Minibinder variants against protocatechuate 3,4-dioxygenase

The target is the alpha subunit of protocatechuate 3,4-dioxygenase from Streptosporangium, or possibly one domain of it.

Target sequence: MNAVQPTPSQTVGPFFGYALPYDQGPDLVAEGHPGAITVAGRVLDGAGEPVPDAMLELWLGETGTRRALDRTGEGVSGFGRCPTGADGSYRFRTARPAGPYLAMLVFARGLLRSVATRVYLQDGPDPLLDTLDPARRATLVAEPVGEGTYRFDVRLQGEGETVFLEF

Starting binder sequence: GTEKVKLSPEEKREMRRILFPSLLSIKENFKEIVERRKARIKDEKELEDFEKRVEIIKKLFEIVKSLNDEENFLILNYLKSQIISLL

Here is the predicted structure of the unmutated complex.
Amino acid sequence: MNAVQPTPSQTVGPFFGYALPYDQGPDLVAEGHPGAITVAGRVLDGAGEPVPDAMLELWLGETGTRRALDRTGEGVSGFGRCPTGADGSYRFRTARPAGPYLAMLVFARGLLRSVATRVYLQDGPDPLLDTLDPARRATLVAEPVGEGTYRFDVRLQGEGETVFLEF
Amino acid sequence: GTEKVKLSPEEKREMRRILFPSLLSIKENFKEIVERRKARIKDEKELEDFEKRVEIIKKLFEIVKSLNDEENFLILNYLKSQIISLL
């Protein structure tokens, strides 16, 4: 990272919302890629307010020998990265994962370390989901809001806090 | 967040596989990214700063080689983030 200039958070270094975005980061696949889906939502704090200086990574849950950081352009990228907008919004375009979920990391001002969660594209039997009560389980299941489009809000604290994982 | 869910050993391995396919794969991607980005840098100061970041990442690779998977996760996340910043 070469960002030694001040950020709106008044520090230099790995404040991921400003230092790490890259061109086409939110697009794991090209527009028009067969079967592409959109995963979008907002990052919210404990008061339900948007978090405008967060960064999300979406990891495609691969099988086989896929190169996780391949950005050659014609195939499917193994990950995407998207900063939040002023209203806390984010959007990824991705292929469907081989398994039931996409892994997601969230970086935000005020977090000492990133937090990890899962974006399940549908509810169903699952070793993790089956261990959670219904309200907690529901925070991991994306809401279909149109053909190929899913809403997944991330609540960092408070009522409806997204389940975050320790591993 | 105060209520992280602890994963079973099997679930931990799956998450780690998704996020860290292998150090060899990550290292090969790093080399490719460096070569592509370096070829596009024309400013001498920008090149110097880029090479400094490359050297930091190389040192991180040496550190992760000496750690087990449990000790590696935080450093691997940082390493991954540093490599992605080169894009």
């Amino acid at each position: 990272m070469n960002a030694v200039q001040p950020t709106p958070s008044q520090t230099v270094g790995p404040f991921f919302g400003y230092a790490l975005p890259y061109d086409q980061g939110p697009d794991l696949v090209a527009e028009g890629h067969p079967g592409a889906i959109t995963v979008a939502g907002r990052v919210l704090d404990g008061a339900g307010e948007p978090v405008p200086d967060a960064m999300l990574e979406l990891w495609l849950g691969e099988t086989g020998t896929r190169r996780a950081l391949d950005r050659t352009g014609e195939g499917v990228s193994g990950f995407g990265r998207c900063p939040t907008g002023a209203d806390g919004s984010y959007r990824f375009r991705t292929a469907r994962p081989a398994g039931p979920y996409l892994a997601m990391l969230v970086f935000a001002r005020g977090l000492l370390r990133s937090v990890a969660t899962r974006v399940y594209l549908q509810d169903g039997p699952d070793p993790l989901l089956d261990t959670l009560d219904p309200a907690r389980r529901a925070t991991l299941v994306a809401e279909p809001v149109g053909e190929g489009t899913y809403r997944f809000d991330v609540r960092l604290q408070g009522e409806g806090e997204t389940v975050f994982l320790e591993f | 967040g105060t209520e992280k869910v602890k994963l079973s050993p099997e679930e931990k391995r799956e998450m780690r596989r998704i996020l860290f396919p292998s150090l060899l794969s990550i290292k090969e991607n790093f080399k490719e990214i460096v070569e592509r980005r370096k070829a596009r840098i024309k400013d001498e100061k920008e090149l110097e700063d880029f090479e400094k970041r490359v050297e930091i990442i190389k040192k991180l690779f040496e550190i992760v080689k000496s750690l087990n998977d449990e000790e590696n996760f935080l450093i691997l996340n940082y390493l991954k983030s540093q490599i992605i910043s080169l894009l």

All structures and binding effects here are computational predictions, with no experimental measurement behind them.

1. The variant carries L7V, K12P, R53F and F73Y, and is predicted to be strongly destabilizing for binding. In the starting design, the binder's Leu7, Lys12 and Phe73 all lie against the target's Phe167, while binder Arg53 makes no lasting contact. The variant has no reliable pose. Proline may disturb the first helix, but no edit can be singled out. The starting design remains the running best.

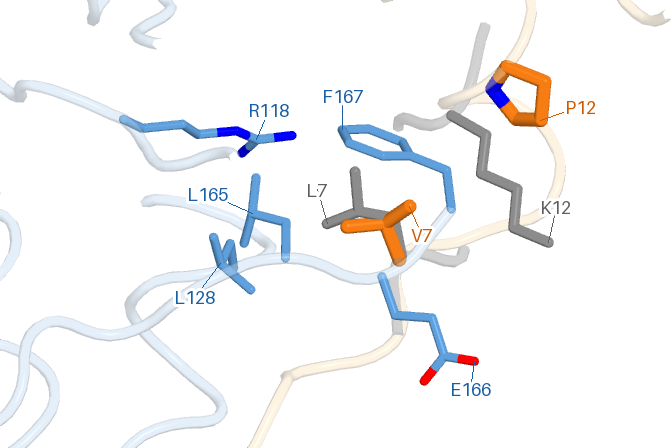
L7V and K12P near target Leu165, Glu166 and Phe167, with old side chains in gray, new ones in orange and target residues in blue. Each close-up shows one of several predicted models, with close polar atoms joined by dashes; the text counts only contacts that most of the models share.

2. Bearing L7F and K80A, the binder is predicted to bind much less strongly. Its Leu7, in the N-terminal loop, sits against target Leu128, Leu165 and Phe167, and its Lys80, in the third helix, rests on target Trp59. Phenylalanine may crowd the first site and alanine may leave a gap at the second, but the pose is too uncertain to tell.

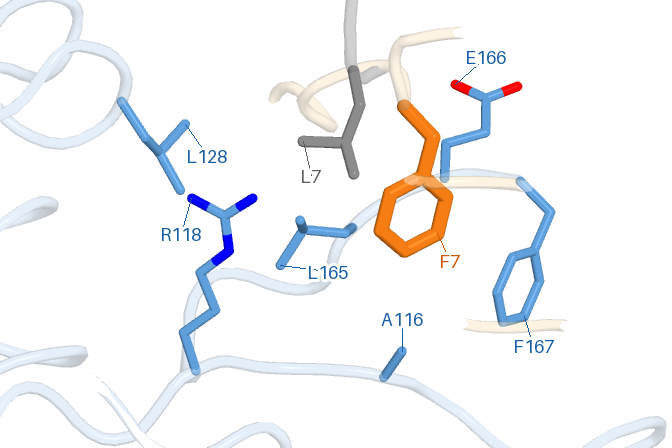
L7F among target Leu128, Leu165 and Phe167.

3. With M15F and L19M, predicted binding is diminished. Both positions are in the binder's first helix: Met15 meets target Tyr101, Ala103, Arg118 and Phe167, and Leu19 meets target Trp59, Leu105 and Phe167. The replacements are still hydrophobic, so shape may be the difficulty, though the variant cannot be placed with confidence.

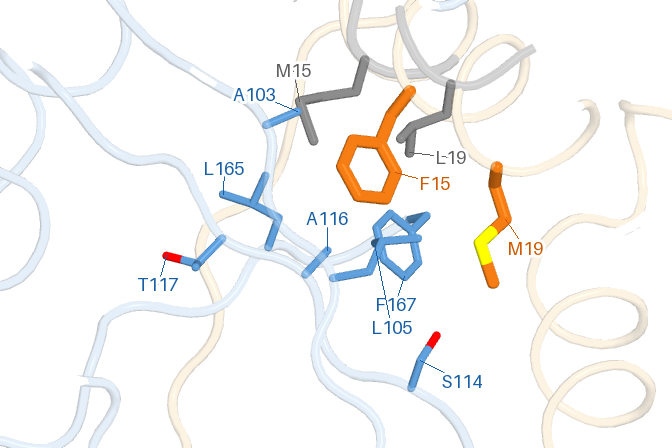
M15F and L19M near target Ala103, Leu105 and Phe167.

4. This variant combines K4F and E32Q, and the predicted effect on binding is destabilizing. The binder's Lys4 lies along target Phe164, Leu165 and Glu166, close to the like charge of target Arg113. Phenylalanine removes that repulsion, but neutral glutamine cannot keep the salt bridge from binder Glu32 to target Arg67. No dependable pose emerges to separate these effects.

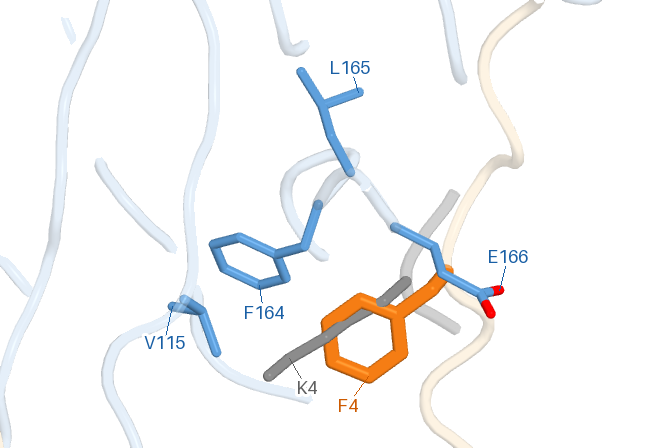
K4F beside target Phe164, Leu165 and Glu166.

5. Carrying L7M and F73Q, the binder is expected to hold the target less tightly. Both original side chains touch the target's Phe167. A more flexible residue in the loop and a polar one in the third helix may cover that ring less well, although the new placement is uncertain. Every replacement of binder Leu7 so far has lost ground, always alongside other edits.

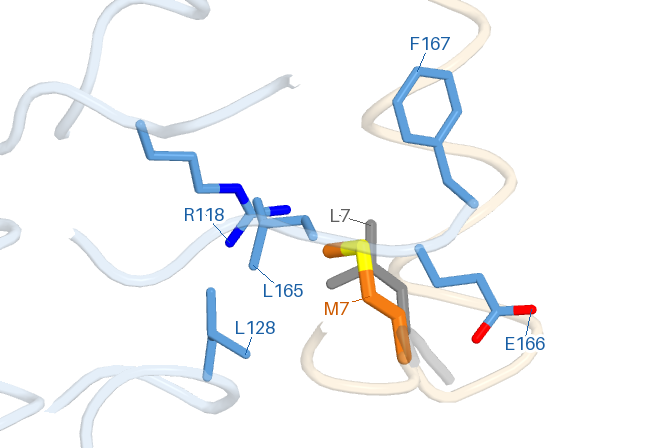
L7M near target Leu128, Leu165 and Phe167.

6. The edits are L19T, S25N, R40H and I84V; predicted binding is enhanced, and the pose shifts. Binder Asn25 packs against target Tyr22 and Phe79 and hydrogen-bonds to target Arg81, where serine only grazed target Arg67. Binder His40 reaches target Tyr18, whereas arginine had no steady partner. Binder position 84 moves from target Phe79 to Phe16 and Phe107, and binder Ser22 gains a hydrogen bond to target Glu57.

These gains appear to outweigh the costs. Binder Thr19 gives up most of leucine's packing, binder Leu7 loses its backbone bond to target Glu166, and binder Glu11 loses its salt bridge to target Arg118. All four edits enter the running best.

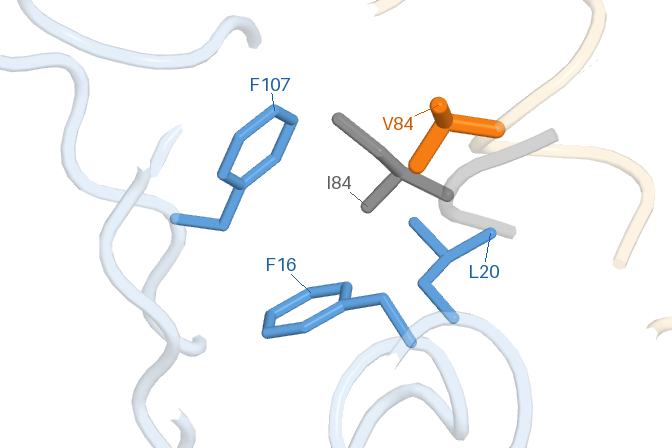
I84V near target Phe16, Leu20 and Phe107, with the old binder laid onto the new pose.

7. The variant with E11Y and M15E is predicted to be strongly destabilizing for binding. The binder's Glu11 now only brushes the target, but its Met15 packs against target Leu165 and Phe167. Putting a charge on that hydrophobic patch is a plausible cause, although tyrosine may contribute and no reliable pose is found.

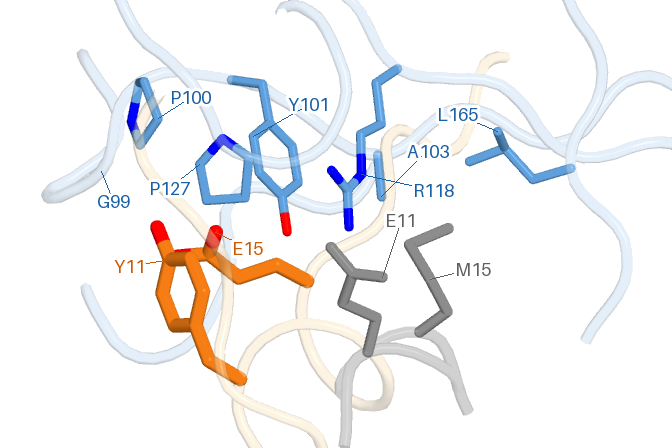
M15E and E11Y near target Tyr101, Arg118 and Leu165, with the variant laid onto the earlier design's pose.

8. Bearing T2R, R37M, V84N and L87I, the binder is predicted to bind with about unchanged strength. Its Met37 adds target Ala19 to the Phe15 contact that arginine made. Its Ile87 trades target Leu20 for Phe16 and Phe107 and forms a backbone bond with target Phe15. However, polar Asn84 of the binder largely loses valine's aromatic contacts, and binder Arg2 comes near the like charge of target Arg136. Gains and losses seem to cancel, and none of the edits is kept.

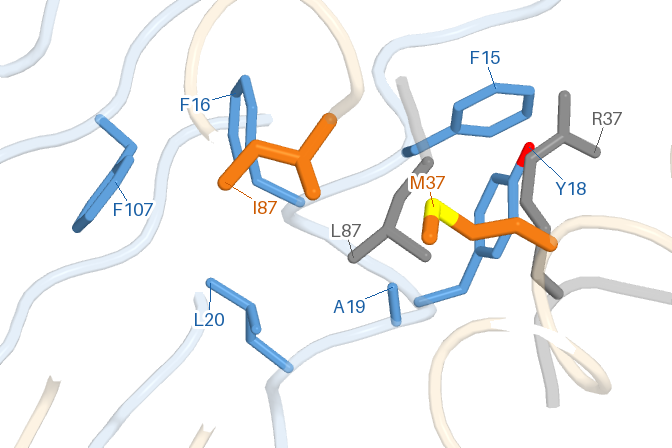
L87I and R37M near target Phe15, Phe16, Ala19 and Phe107.

9. With I18F and N77V, predicted binding is enhanced. The binder's Phe18 meets the same target residues as isoleucine did, Trp59 and Ala103, but offers them a broad aromatic face. Binder Val77, in the third helix, packs against target Phe167, which asparagine only skimmed. Either edit could improve hydrophobic burial, and both are carried forward.

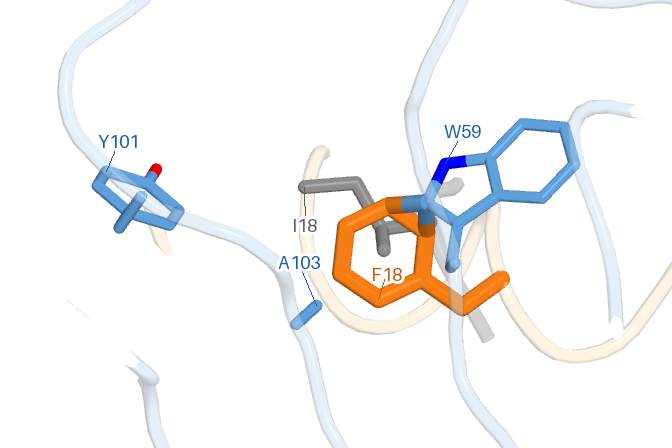
I18F beside target Trp59, Tyr101 and Ala103.

10. The next variant has S22T and E70R, and is predicted to be strongly destabilizing for binding. The binder's Ser22 hydrogen-bonds to target Glu57 and Arg81 and touches target Phe79. Threonine keeps only Glu57, perhaps because its extra methyl group fits poorly. Reversing the charge of binder Glu70 removes a loop salt bridge to target Arg66, and binder Lys80 also loses its salt bridge to target Glu57.

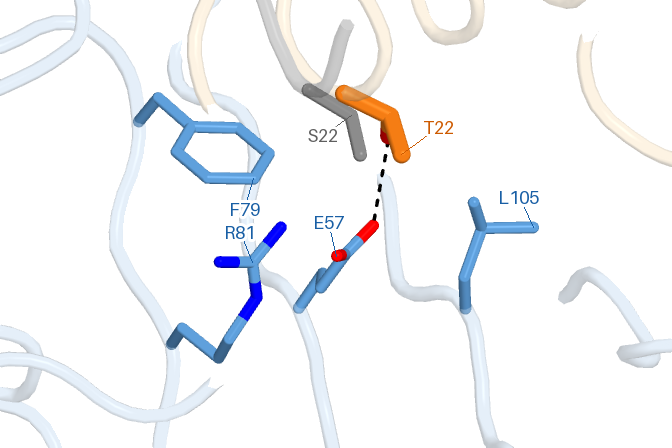
S22T among target Glu57, Phe79 and Arg81.

11. Carrying F18L, F20R, R37K and D69N, the binder is expected to bind far more weakly. Leucine removes the binder's ring from target Trp59, and arginine brings a positive charge to where binder Phe20 lay against target Arg66. Binder Arg37 touched target Phe15 and Ala19, while binder Asp69 had no steady partner. The first two edits look the likelier causes, but there is no trustworthy pose to check.

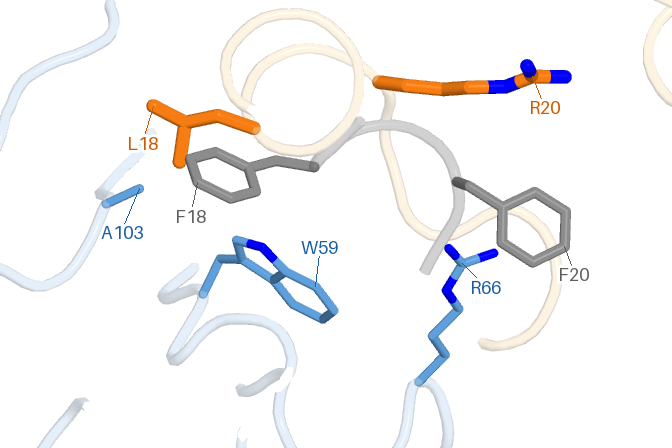
F18L and F20R near target Trp59, Arg66 and Ala103, with the variant laid onto the earlier design's pose.

12. With V5I and F18G, predicted binding is greatly diminished. The binder's Val5 touches target Val163 and pairs its backbone with target Phe164 and Glu166, which isoleucine could in principle also do. Glycine strips away the side chain facing target Trp59 and Ala103 and tends to weaken helices. It is the more probable cause, though the pose is unresolved.

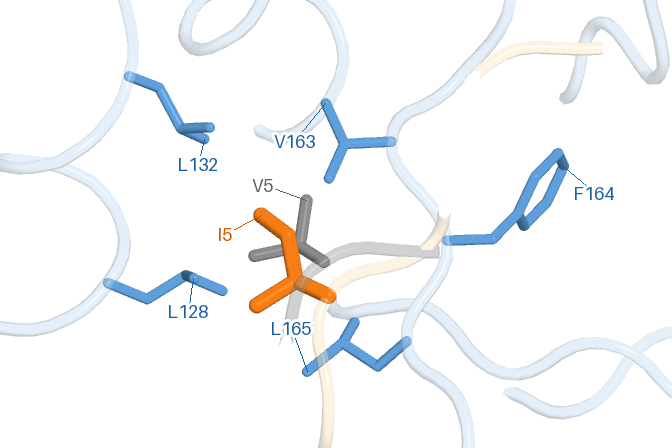
V5I near target Leu128, Val163 and Phe164.

13. This variant pairs G1A with E70H, and the predicted effect on binding is strongly destabilizing. Where glycine made only glancing contact, binder Ala1 forms a backbone bond with target Leu156 and packs against target Phe164. But the pose shifts, binder His70 lacks glutamate's salt bridge to target Arg66, and binder Ser22 loses its bond to target Arg81. Both replacements of binder Glu70 accompany large losses, suggesting that its negative charge matters.

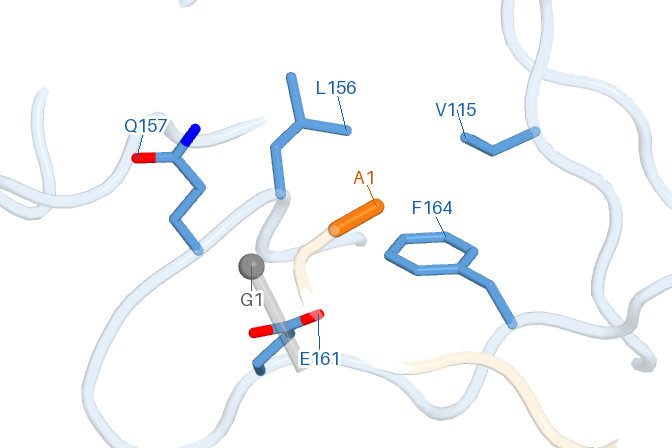
G1A near target Leu156, Gln157 and Phe164.

14. Bearing G1P, E11F, K12F and I26M, the binder is predicted to bind much less strongly. Its Gly1, Glu11 and Lys12 only skim the target, the latter two near target Arg118 and Phe167 respectively, while its Ile26 packs against target Leu20. The variant cannot be placed reliably, and the old contacts do not explain so large a loss.

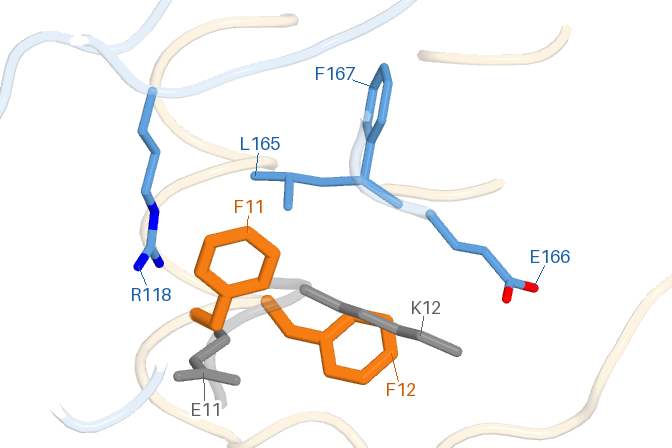
E11F and K12F near target Arg118, Glu166 and Phe167, with the variant laid onto the earlier design's pose.

15. The edits are P21A and L74E; predicted binding is enhanced. Binder Ala21 keeps proline's contacts with target Trp59 and Arg66 but not Phe79, and binder position 74 has no steady contact before or after. Elsewhere, binder Glu14 gains a hydrogen bond to target Tyr101. The edited residues' contacts do not explain the gain, though alanine may let the first helix form more regularly. Both edits join the running best.

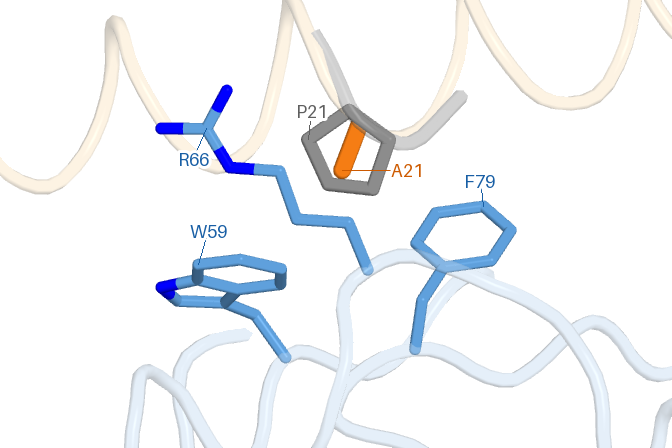
P21A beside target Trp59, Arg66 and Phe79.

16. The variant with F73V and S81D is predicted to be stabilizing for binding. Binder Val73, though smaller than phenylalanine, still touches target Phe167. Where serine barely reached target Arg113, binder Asp81 forms a salt bridge with it and hydrogen-bonds to the side chain and backbone of target Ser114. This matching of charges probably helps, and binder Leu7 also regains its backbone bond to target Glu166. Both edits are kept.

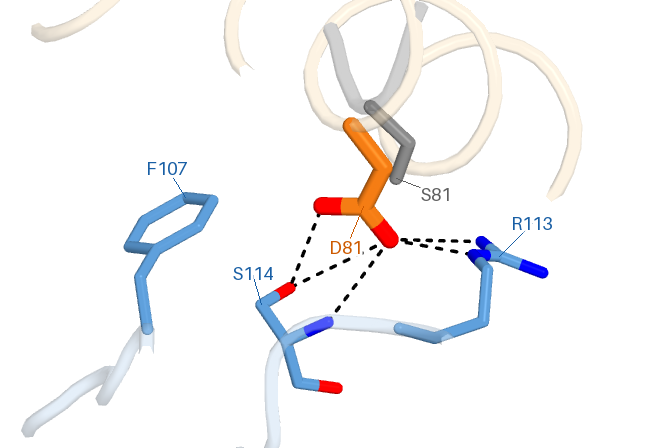
S81D near target Phe107, Arg113 and Ser114.

17. Carrying K4V, M15R, I26L and I33V, the binder is expected to bind less strongly. Its Val4 and Val33 keep the partners of the residues they replace. Binder Arg15 retains methionine's contact with target Phe167 and adds target Ala116, but brings charge into a hydrophobic area. Binder Leu26 slips off target Leu20, and binder Asp81 loses its salt bridge to target Arg113. Any of these could account for the decline.

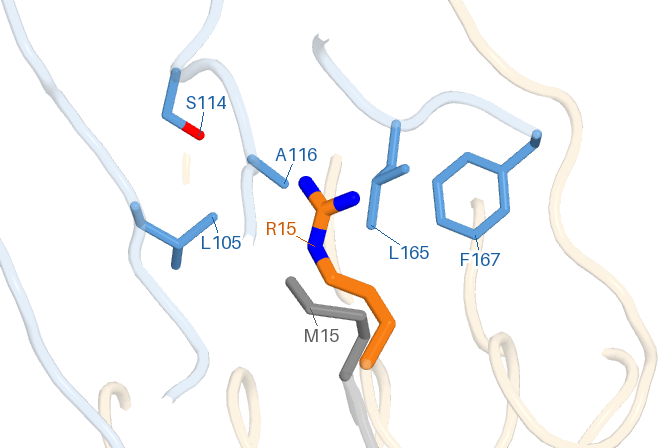
M15R near target Leu105, Ala116 and Phe167.

18. With R17K, N29R, I57V and K80L, predicted binding is enhanced. Binder Lys17 keeps arginine's salt bridge to target Glu62 and adds packing against target Trp59. Where asparagine had no steady contact, the longer binder Arg29 hydrogen-bonds to the backbone of target Leu20 and Pro21 and lies against target Tyr22, despite the like charge of target Arg81 nearby. Binder Leu80 gives up lysine's salt bridge to target Glu57 but stays on target Phe107, a suitable partner for leucine. Binder position 57 remains out of contact. Credit cannot be divided among the edits, and all are carried forward.

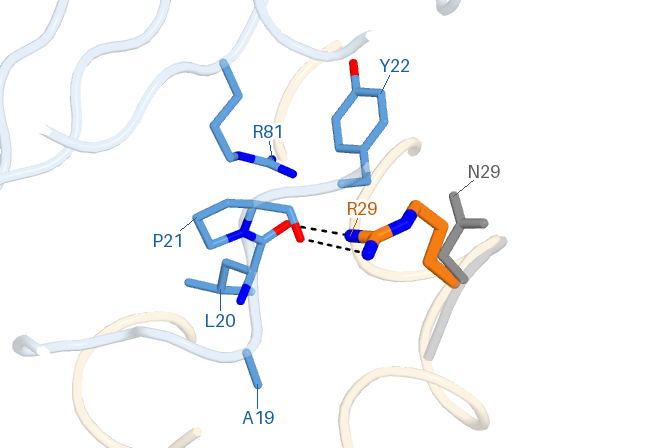
N29R near target Leu20, Pro21, Tyr22 and Arg81.

Variant 18 is the best design overall. It has a confidently modelled interface and is predicted to bind far better than the starting design.

Final binder sequence: GTEKVKLSPEEKREMRKFTFASLLNIKERFKEIVERRKAHIKDEKELEDFEKRVEIVKKLFEIVKSLNDEENVEILVYLLDQIVSLL

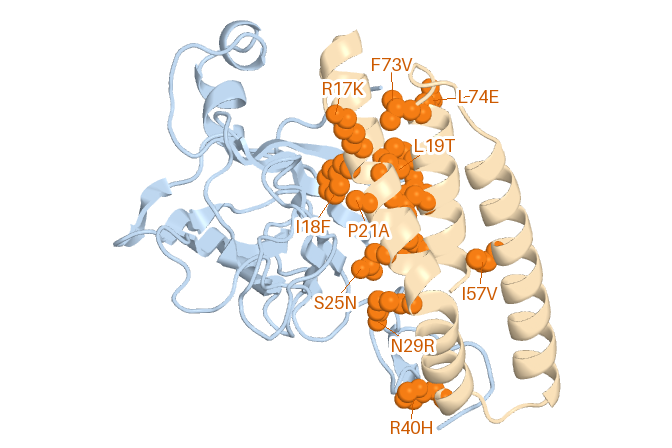
The final complex, with the target in pale blue, the binder in pale orange and side chains that differ from the start as orange spheres.

For this target, the predictions favor an N-terminal binder segment that pairs its backbone with target Phe164 and Glu166, with Val5 and Leu7 supplying aliphatic packing. They also favor hydrophobic cover for target Phe167, from binder Met15, Val73 and Val77, and for target Phe107, from binder Leu80 and Val84. An aromatic ring at binder position 18 suits the surface around target Trp59, Ala103 and Leu105, with a small alanine at binder position 21.

The favored polar side chains have specific partners: binder Ser22 with target Glu57, binder Asn25 with target Tyr22 and Arg81, and binder His40 with target Tyr18. Among charged residues, binder Asp81 pairs with target Arg113, binder Lys17 with target Glu62, and binder Arg29 with the backbone of target Leu20 and Pro21.

The predictions argue against charging binder position 15, shrinking its Phe18, or replacing its Leu7, Ser22 or Glu70, although the final model shows no steady contact for Glu70. Every variant changes several residues at once, so these preferences for single positions remain inferences.